# Tuning a nanobody against a bacterial carrier domain-containing protein

The target is a bacterial carrier domain-containing protein.

Target sequence: MTIEEKITLIAETLDTDQDNIKPDAELKSIEEWDSMGVISTIAMLDRKFGKILSAEQIEELKTVQDILNLMI

Starting nanobody, numbered sequentially along the chain: ELQLVESGGGLVQAGGSLTVSCAASGFTLSDDFMGWSRQAPGKERELVAGILRSGDTIYADTVKGRFTISRDNAKNTLYLQMNSLKPEDTAMYYCARGVYGESGGSRFKFYWGQGTQVTVSG

All structures and outcomes here are computed predictions, untested by experiment.

## Trial 1

What does D56I, trading a charge for a hydrophobic side chain in the nanobody's CDR2, achieve? It is predicted to be neutral. Asp56 only grazes target Leu53 and Ser54, while Ile56 rests against target Ala55 with no evident benefit. The starting design remains the current lead.

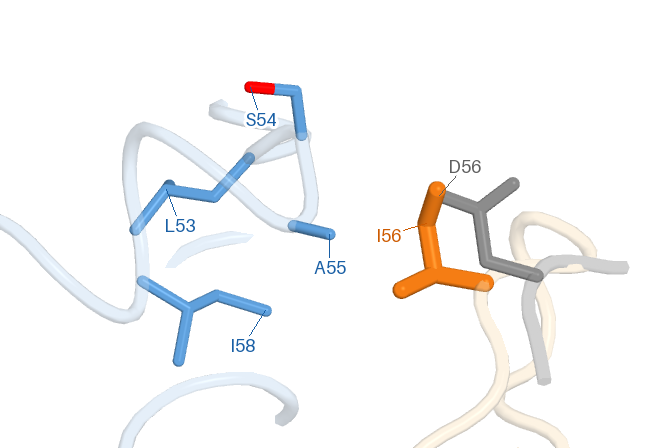
D56I, with the old side chain in gray, the new one in orange, and target Leu53, Ser54, Ala55 and Ile58 in blue. The close-ups each come from a single predicted structure, whose polar contacts are dashed; some don't hold up in repeat predictions, and the text doesn't count them.

## Trial 2

What if one CDR3 side chain grows and another shrinks, as in Y100W+F108L? The predicted effect is positive, and this becomes the current lead. Trp100 keeps the tyrosine's contacts with target Ala43, Met44, Arg47 and Lys48, and Leu108 keeps the phenylalanine's with target Ile39, Ser40 and Ala43. Binder Ser106 gains a backbone hydrogen bond to target Thr13, and binder Arg107 settles against target Thr13 and Asp15. The broader indole may cover the helix better, but neither mutation can be credited alone.

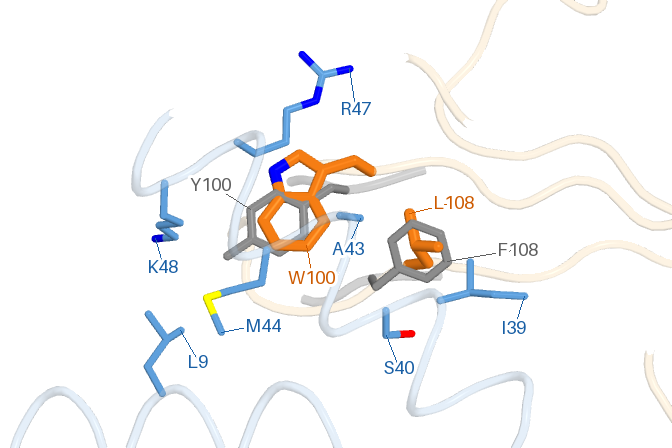
Y100W+F108L beside target Ile39, Ser40, Ala43, Met44, Arg47 and Lys48.

## Trial 3

How does CDR3 respond to W100D+F110V? The pair is predicted to be strongly deleterious, leaving no reliable binding pose. In the current lead, Trp100 covers target Ala43, Met44, Arg47 and Lys48, and Phe110 covers target Met36 and Ile39. Aspartate might seem to suit the basic residues, but removing both rings probably sacrifices too much nonpolar surface.

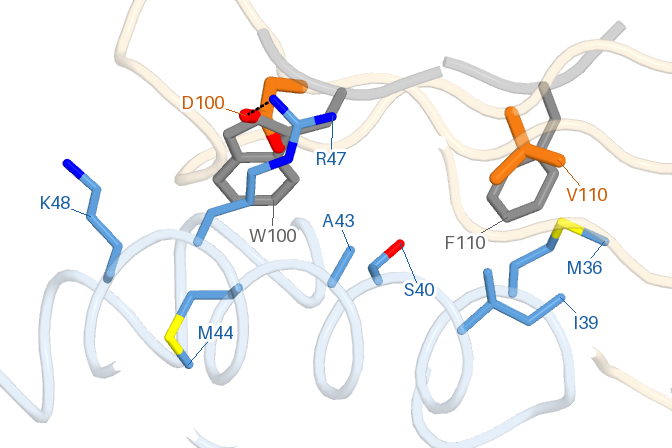
W100D+F110V with target Met36, Ile39, Ala43, Met44, Arg47 and Lys48.

## Trial 4

And what of R107H+L108S, at neighboring CDR3 positions? The predicted effect is strongly negative, and the nanobody cannot be placed with confidence. Its Arg107 had reached target Thr13 and Asp15, and its Leu108 had met target Ile39, Ser40 and Ala43. Histidine is shorter and mostly uncharged, and serine offers little hydrophobic surface, so either could be responsible.

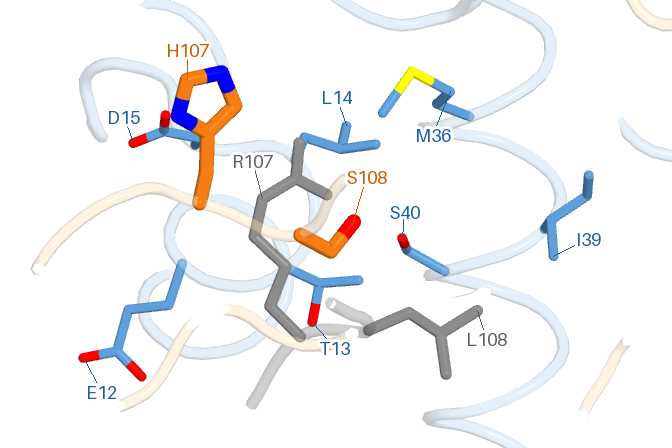
R107H+L108S laid onto the earlier design's pose, near target Thr13, Asp15, Ile39 and Ser40.

## Trial 5

What follows from R53T+W100F, which shortens a residue in each of CDR2 and CDR3? It is predicted to be highly deleterious, with no dependable pose. Threonine cannot reproduce binder Arg53's salt bridge to target Asp46, and phenylalanine offers the target helix less surface than Trp100. The two possible costs cannot be separated.

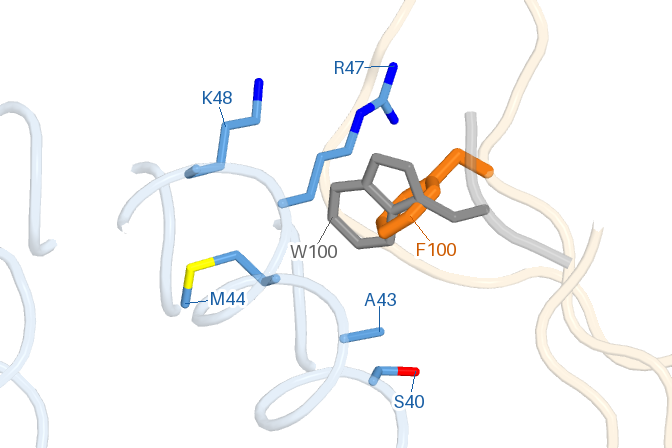
W100F with target Ser40, Ala43, Met44, Arg47 and Lys48.

## Trial 6

Suppose CDR1 and CDR2 change together, in D32E+R53V? The predicted effect is large and negative, and the binding geometry becomes uncertain. The current lead pairs its Asp32 with target Arg47 and its Arg53 with target Asp46. Glutamate keeps the first charge at a longer reach, while valine removes the second, so either pairing may suffer.

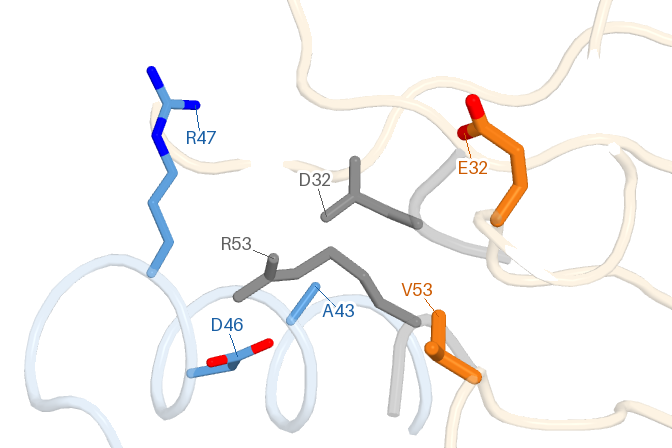
D32E+R53V beside target Ala43, Asp46 and Arg47.

## Trial 7

What does the single CDR1 mutation D32Q do? It is predicted to be strongly deleterious. A neutral amide cannot form Asp32's salt bridge with target Arg47. The current lead is clearly sensitive to this substitution, but without a trustworthy pose we cannot conclude that the bridge itself is essential.

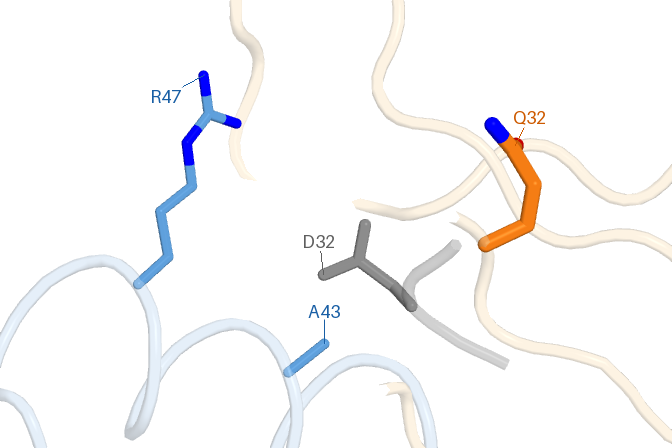
D32Q near target Ala43 and Arg47.

## Trial 8

How does W100F+R107I, within CDR3, fare? The predicted effect is sharply negative, and no convincing complex emerges. Phenylalanine shrinks the ring that lay over target Ala43, Met44, Arg47 and Lys48, while isoleucine removes a positive charge beside target Asp15. W100F has now appeared in two poor variants, though never alone.

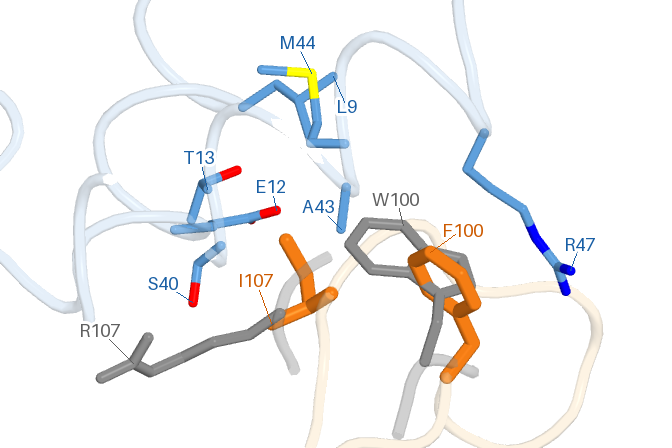
W100F+R107I with target Glu12, Thr13, Ala43, Met44 and Arg47.

## Trial 9

What happens when R53Q+R107L replaces two arginines? This is predicted to be very deleterious, with the pose again unresolved. Binder Arg53 had bridged to target Asp46, and binder Arg107 had lain against target Thr13 and Asp15. Positive charge near at least one of these acidic sites probably matters.

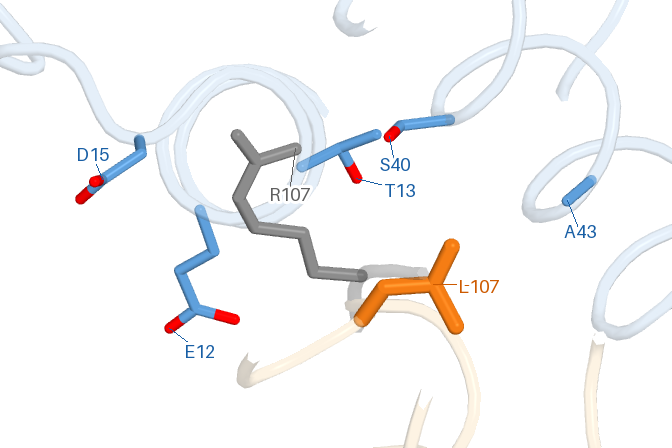
R107L near target Glu12, Thr13 and Asp15.

## Trial 10

What do two tyrosines in CDR1, D32Y+F33Y, bring? They are predicted to be neutral and are not kept. Tyr32 gives up the salt bridge to target Arg47 and finds no lasting partner. Tyr33 retains the phenylalanine's contact with target Ile39, adds target Ala43 and hydrogen-bonds to target Asp46. These gains may offset the loss, and the Asp32 bridge is evidently dispensable in this setting.

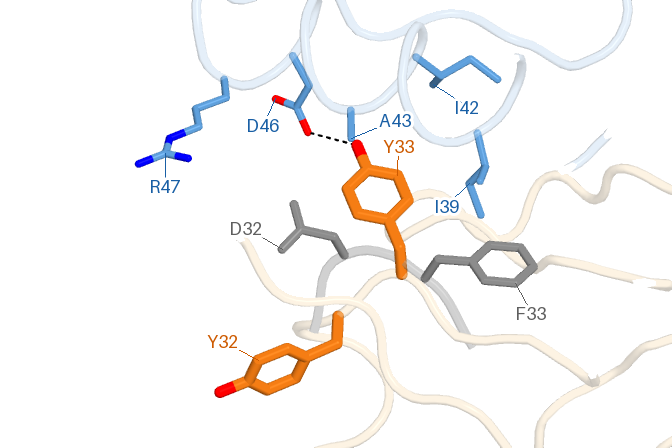
D32Y+F33Y with target Ile39, Ala43, Asp46 and Arg47.

## Trial 11

What about less bulk in CDR1 and more in CDR3, with F33V+F110W? The pair is predicted to be beneficial and joins the current lead. Val33 still touches target Ile39, and Trp110 still covers target Met36 and Ile39. Framework Leu47 shifts from target Ile39 to Met36 and gains a backbone hydrogen bond to target Ser35, while binder Leu52 picks up Ile39. Binder Asp32 loses its salt bridge, but binder Arg53 no longer has its charge close to that of target Arg47. The pair seems to reseat the nanobody on the helix.

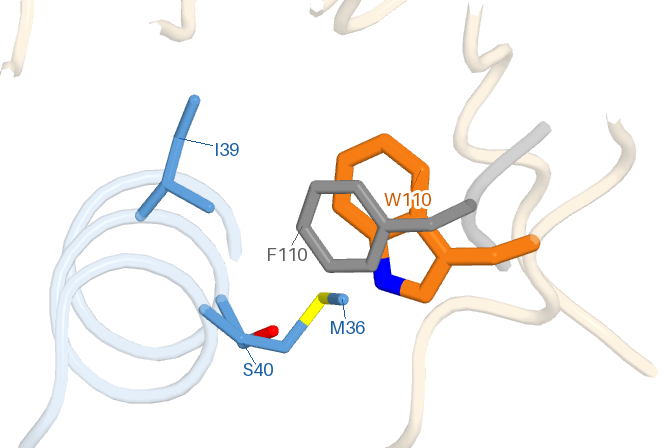
F110W against target Met36, Ile39 and Ser40.

## Trial 12

How do two new leucines, I51L+G104L, compare with the current lead? Their predicted effect is negative. CDR2 position 51 hardly reaches target Ile39 with either side chain. In CDR3, Leu104 makes a backbone hydrogen bond to target Lys48, which the glycine only brushed. These contacts do not explain the decline.

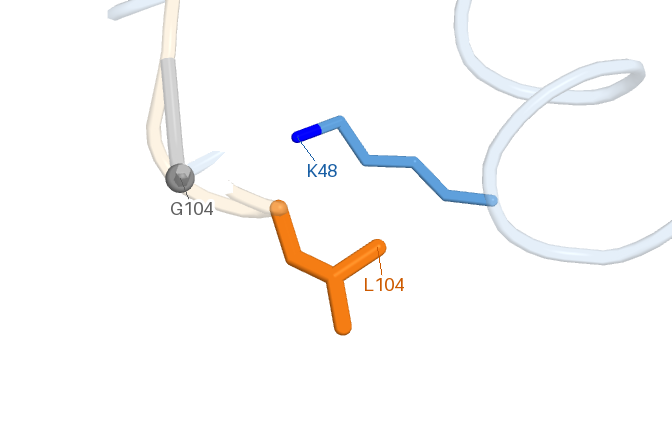
G104L beside target Lys48.

## Trial 13

What does D56I do on the present background? Here it is predicted to be beneficial, and it is carried forward. Asp56 only skims target Leu53, Ser54 and Ala55, whereas Ile56 sits against Ser54. Binder Ile58 also meets the target's own Ile58, and binder Gly105 gains a backbone hydrogen bond to target Arg47. The same mutation was neutral in trial 1, so its value appears to depend on the surrounding interface.

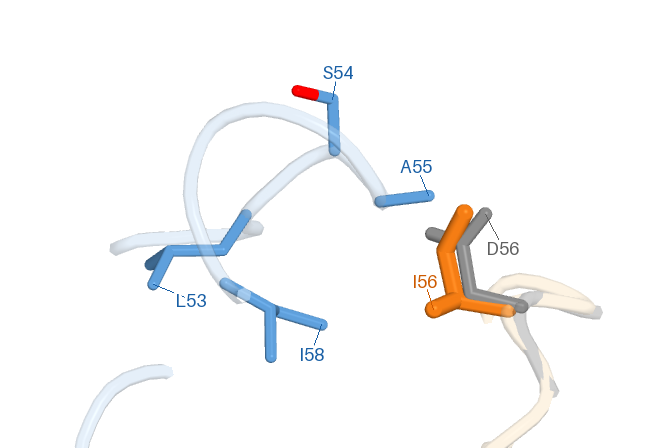
D56I with target Leu53, Ser54, Ala55 and Ile58.

## Trial 14

What if W100Y+W110F restores two original CDR3 aromatics? The reversal is predicted to be deleterious. Tyr100 hydrogen-bonds to the backbone of target Ala43 and Met44 but loses the packing against Met44. Phe110 keeps target Met36 and loses Ile39, and binder Arg107 loses a hydrogen bond to the backbone of target Glu12. Broad indole coverage seems worth more than the new polar contacts, and both tryptophans stay.

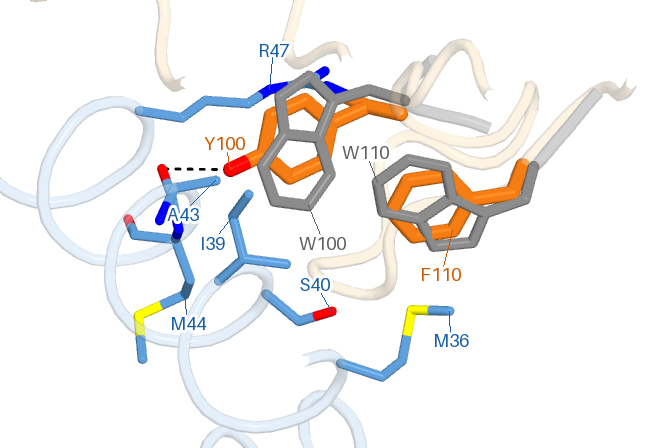
W100Y+W110F with target Met36, Ile39, Ala43, Met44 and Arg47.

## Trial 15

What comes of trimming CDR2 and adding an acid to CDR3, in L52A+G104D? The predicted effect is positive, making this the current lead. Ala52 largely gives up the leucine's contacts with target Ile39, Ile42 and Ala43. Asp104 loses the glycine's backbone hydrogen bond to target Lys48 and has no stable partner, and binder Ile58 and Gly105 also shed contacts.

In exchange, binder Val33 reaches target Ala43, binder Leu47 regains target Ile39, and binder Trp100 lies against target Lys48. Perhaps the smaller residue lets these others settle closer, though its contribution is not isolated.

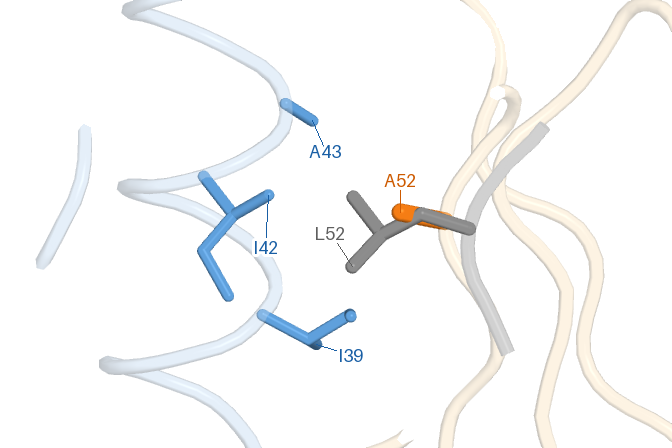
L52A near target Ile39, Ile42 and Ala43.

## Trial 16

Does one carbon fewer in CDR2, through I58V, matter? The mutation is predicted to be neutral and is not adopted. Val58 keeps the isoleucine's contacts with target Ser35 and Ile39 and adds target Val38. Binder Leu47, however, leaves Ile39, and binder Trp110 loses a hydrogen bond to target Ser40, so gains and losses may cancel.

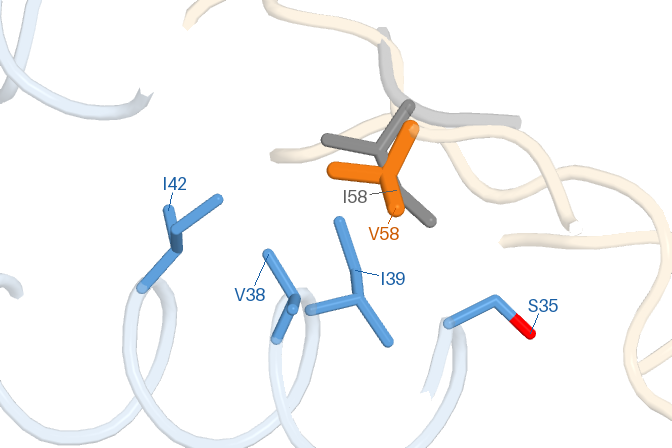
I58V with target Ser35, Val38, Ile39 and Ile42.

## Trial 17

What happens when G50Y+S106F turns two small residues into aromatics? The predicted effect is strongly negative. Both turn glancing contacts into closer ones: Tyr50 in CDR2 with target Ile39, and Phe106 in CDR3 with target Leu9 and Glu12. Yet binder Leu47 loses Ile39 and its hydrogen bond to target Ser35, binder Val33 loses target Ala43, and binder Arg53 nears the like charge of target Arg47. The added bulk probably disturbs the existing fit.

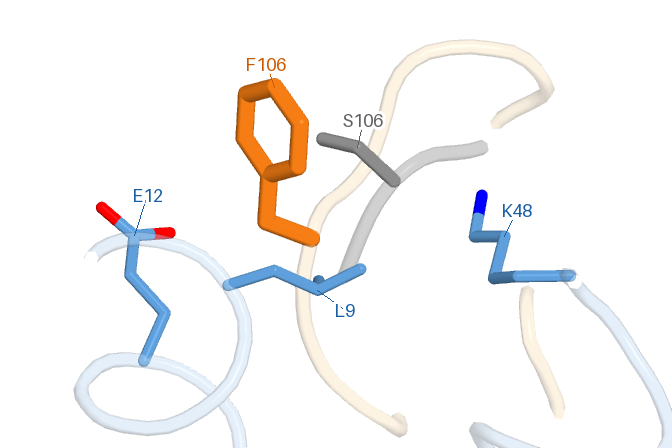
S106F beside target Leu9, Glu12 and Lys48.

## Trial 18

How does I58V+S103P, which includes a CDR3 proline, perform? It is predicted to be neutral, so the current lead stands. Position 103 makes no persistent target contact as serine or proline. Val58 again adds target Val38, while binder Leu47, Trp100 and Trp110 each lose an interaction, suggesting another even trade.

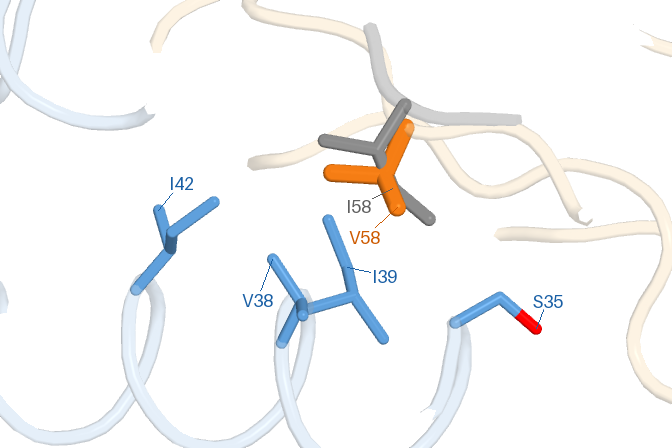
I58V near target Ser35, Val38, Ile39 and Ile42.

## Trial 19

And I58V+G105S, which gives a CDR3 glycine a side chain? The predicted effect is neutral, and neither mutation is kept. Ser105 loses the glycine's backbone hydrogen bond to target Lys48, while binder Ser106 gains a hydrogen bond to target Glu12. Val58 adds target Val38, but the three packing contacts gained in trial 15 disappear, plausibly offsetting the gains.

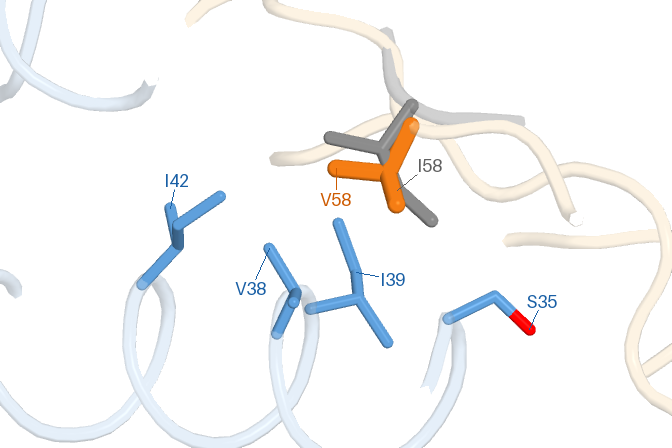
I58V alongside target Ser35, Val38, Ile39 and Ile42.

## What the target wants from a binder

The best design comes from trial 15 and carries F33V+L52A+D56I+Y100W+G104D+F108L+F110W. It is predicted to be far better than the start, with a confidently modelled interface.

Final sequence: ELQLVESGGGLVQAGGSLTVSCAASGFTLSDDVMGWSRQAPGKERELVAGIARSGITIYADTVKGRFTISRDNAKNTLYLQMNSLKPEDTAMYYCARGVWGESDGSRLKWYWGQGTQVTVSG

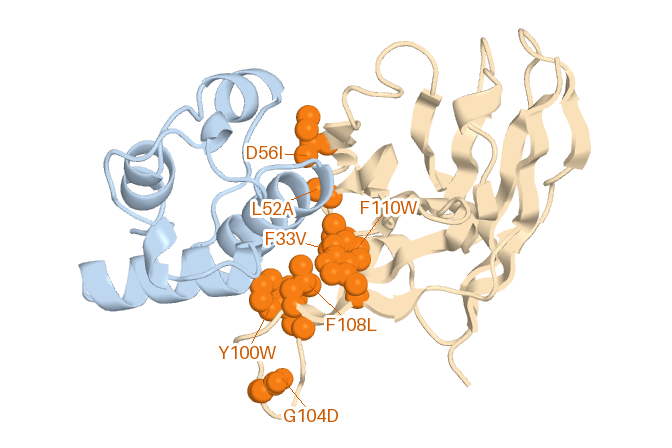
The whole final complex, with the target in pale blue, the binder in pale orange and the side chains that differ from the start as orange spheres.

The predictions favor broad nonpolar coverage of the target helix from Ser35 to Lys48. Binder Trp100 covers target Ala43, Met44, Arg47 and Lys48, while binder Trp110 covers target Met36 and Ile39 and hydrogen-bonds to Ser40. The binder's aliphatic Val33, Leu47, Ile58 and Leu108 fill in around them, with valine serving about equally at 58. Isoleucine is favored over aspartate at binder position 56, though only on the later background.

Around this core, the predictions favor long, positive side chains facing the target's acids: binder Arg53 pairs with target Asp46, and binder Arg107 with target Glu12. Backbone hydrogen bonds link binder Leu47 to target Ser35 and binder Gly105 to target Lys48.

They disfavor variants that replace those arginines, shrink the tryptophans or put large rings at both 50 and 106, although this evidence comes from paired mutations. Glutamine at binder position 32 is also disfavored where it was tried. An added contact is no guarantee of improvement, so each is best weighed against what the rest of the modelled interface gives up.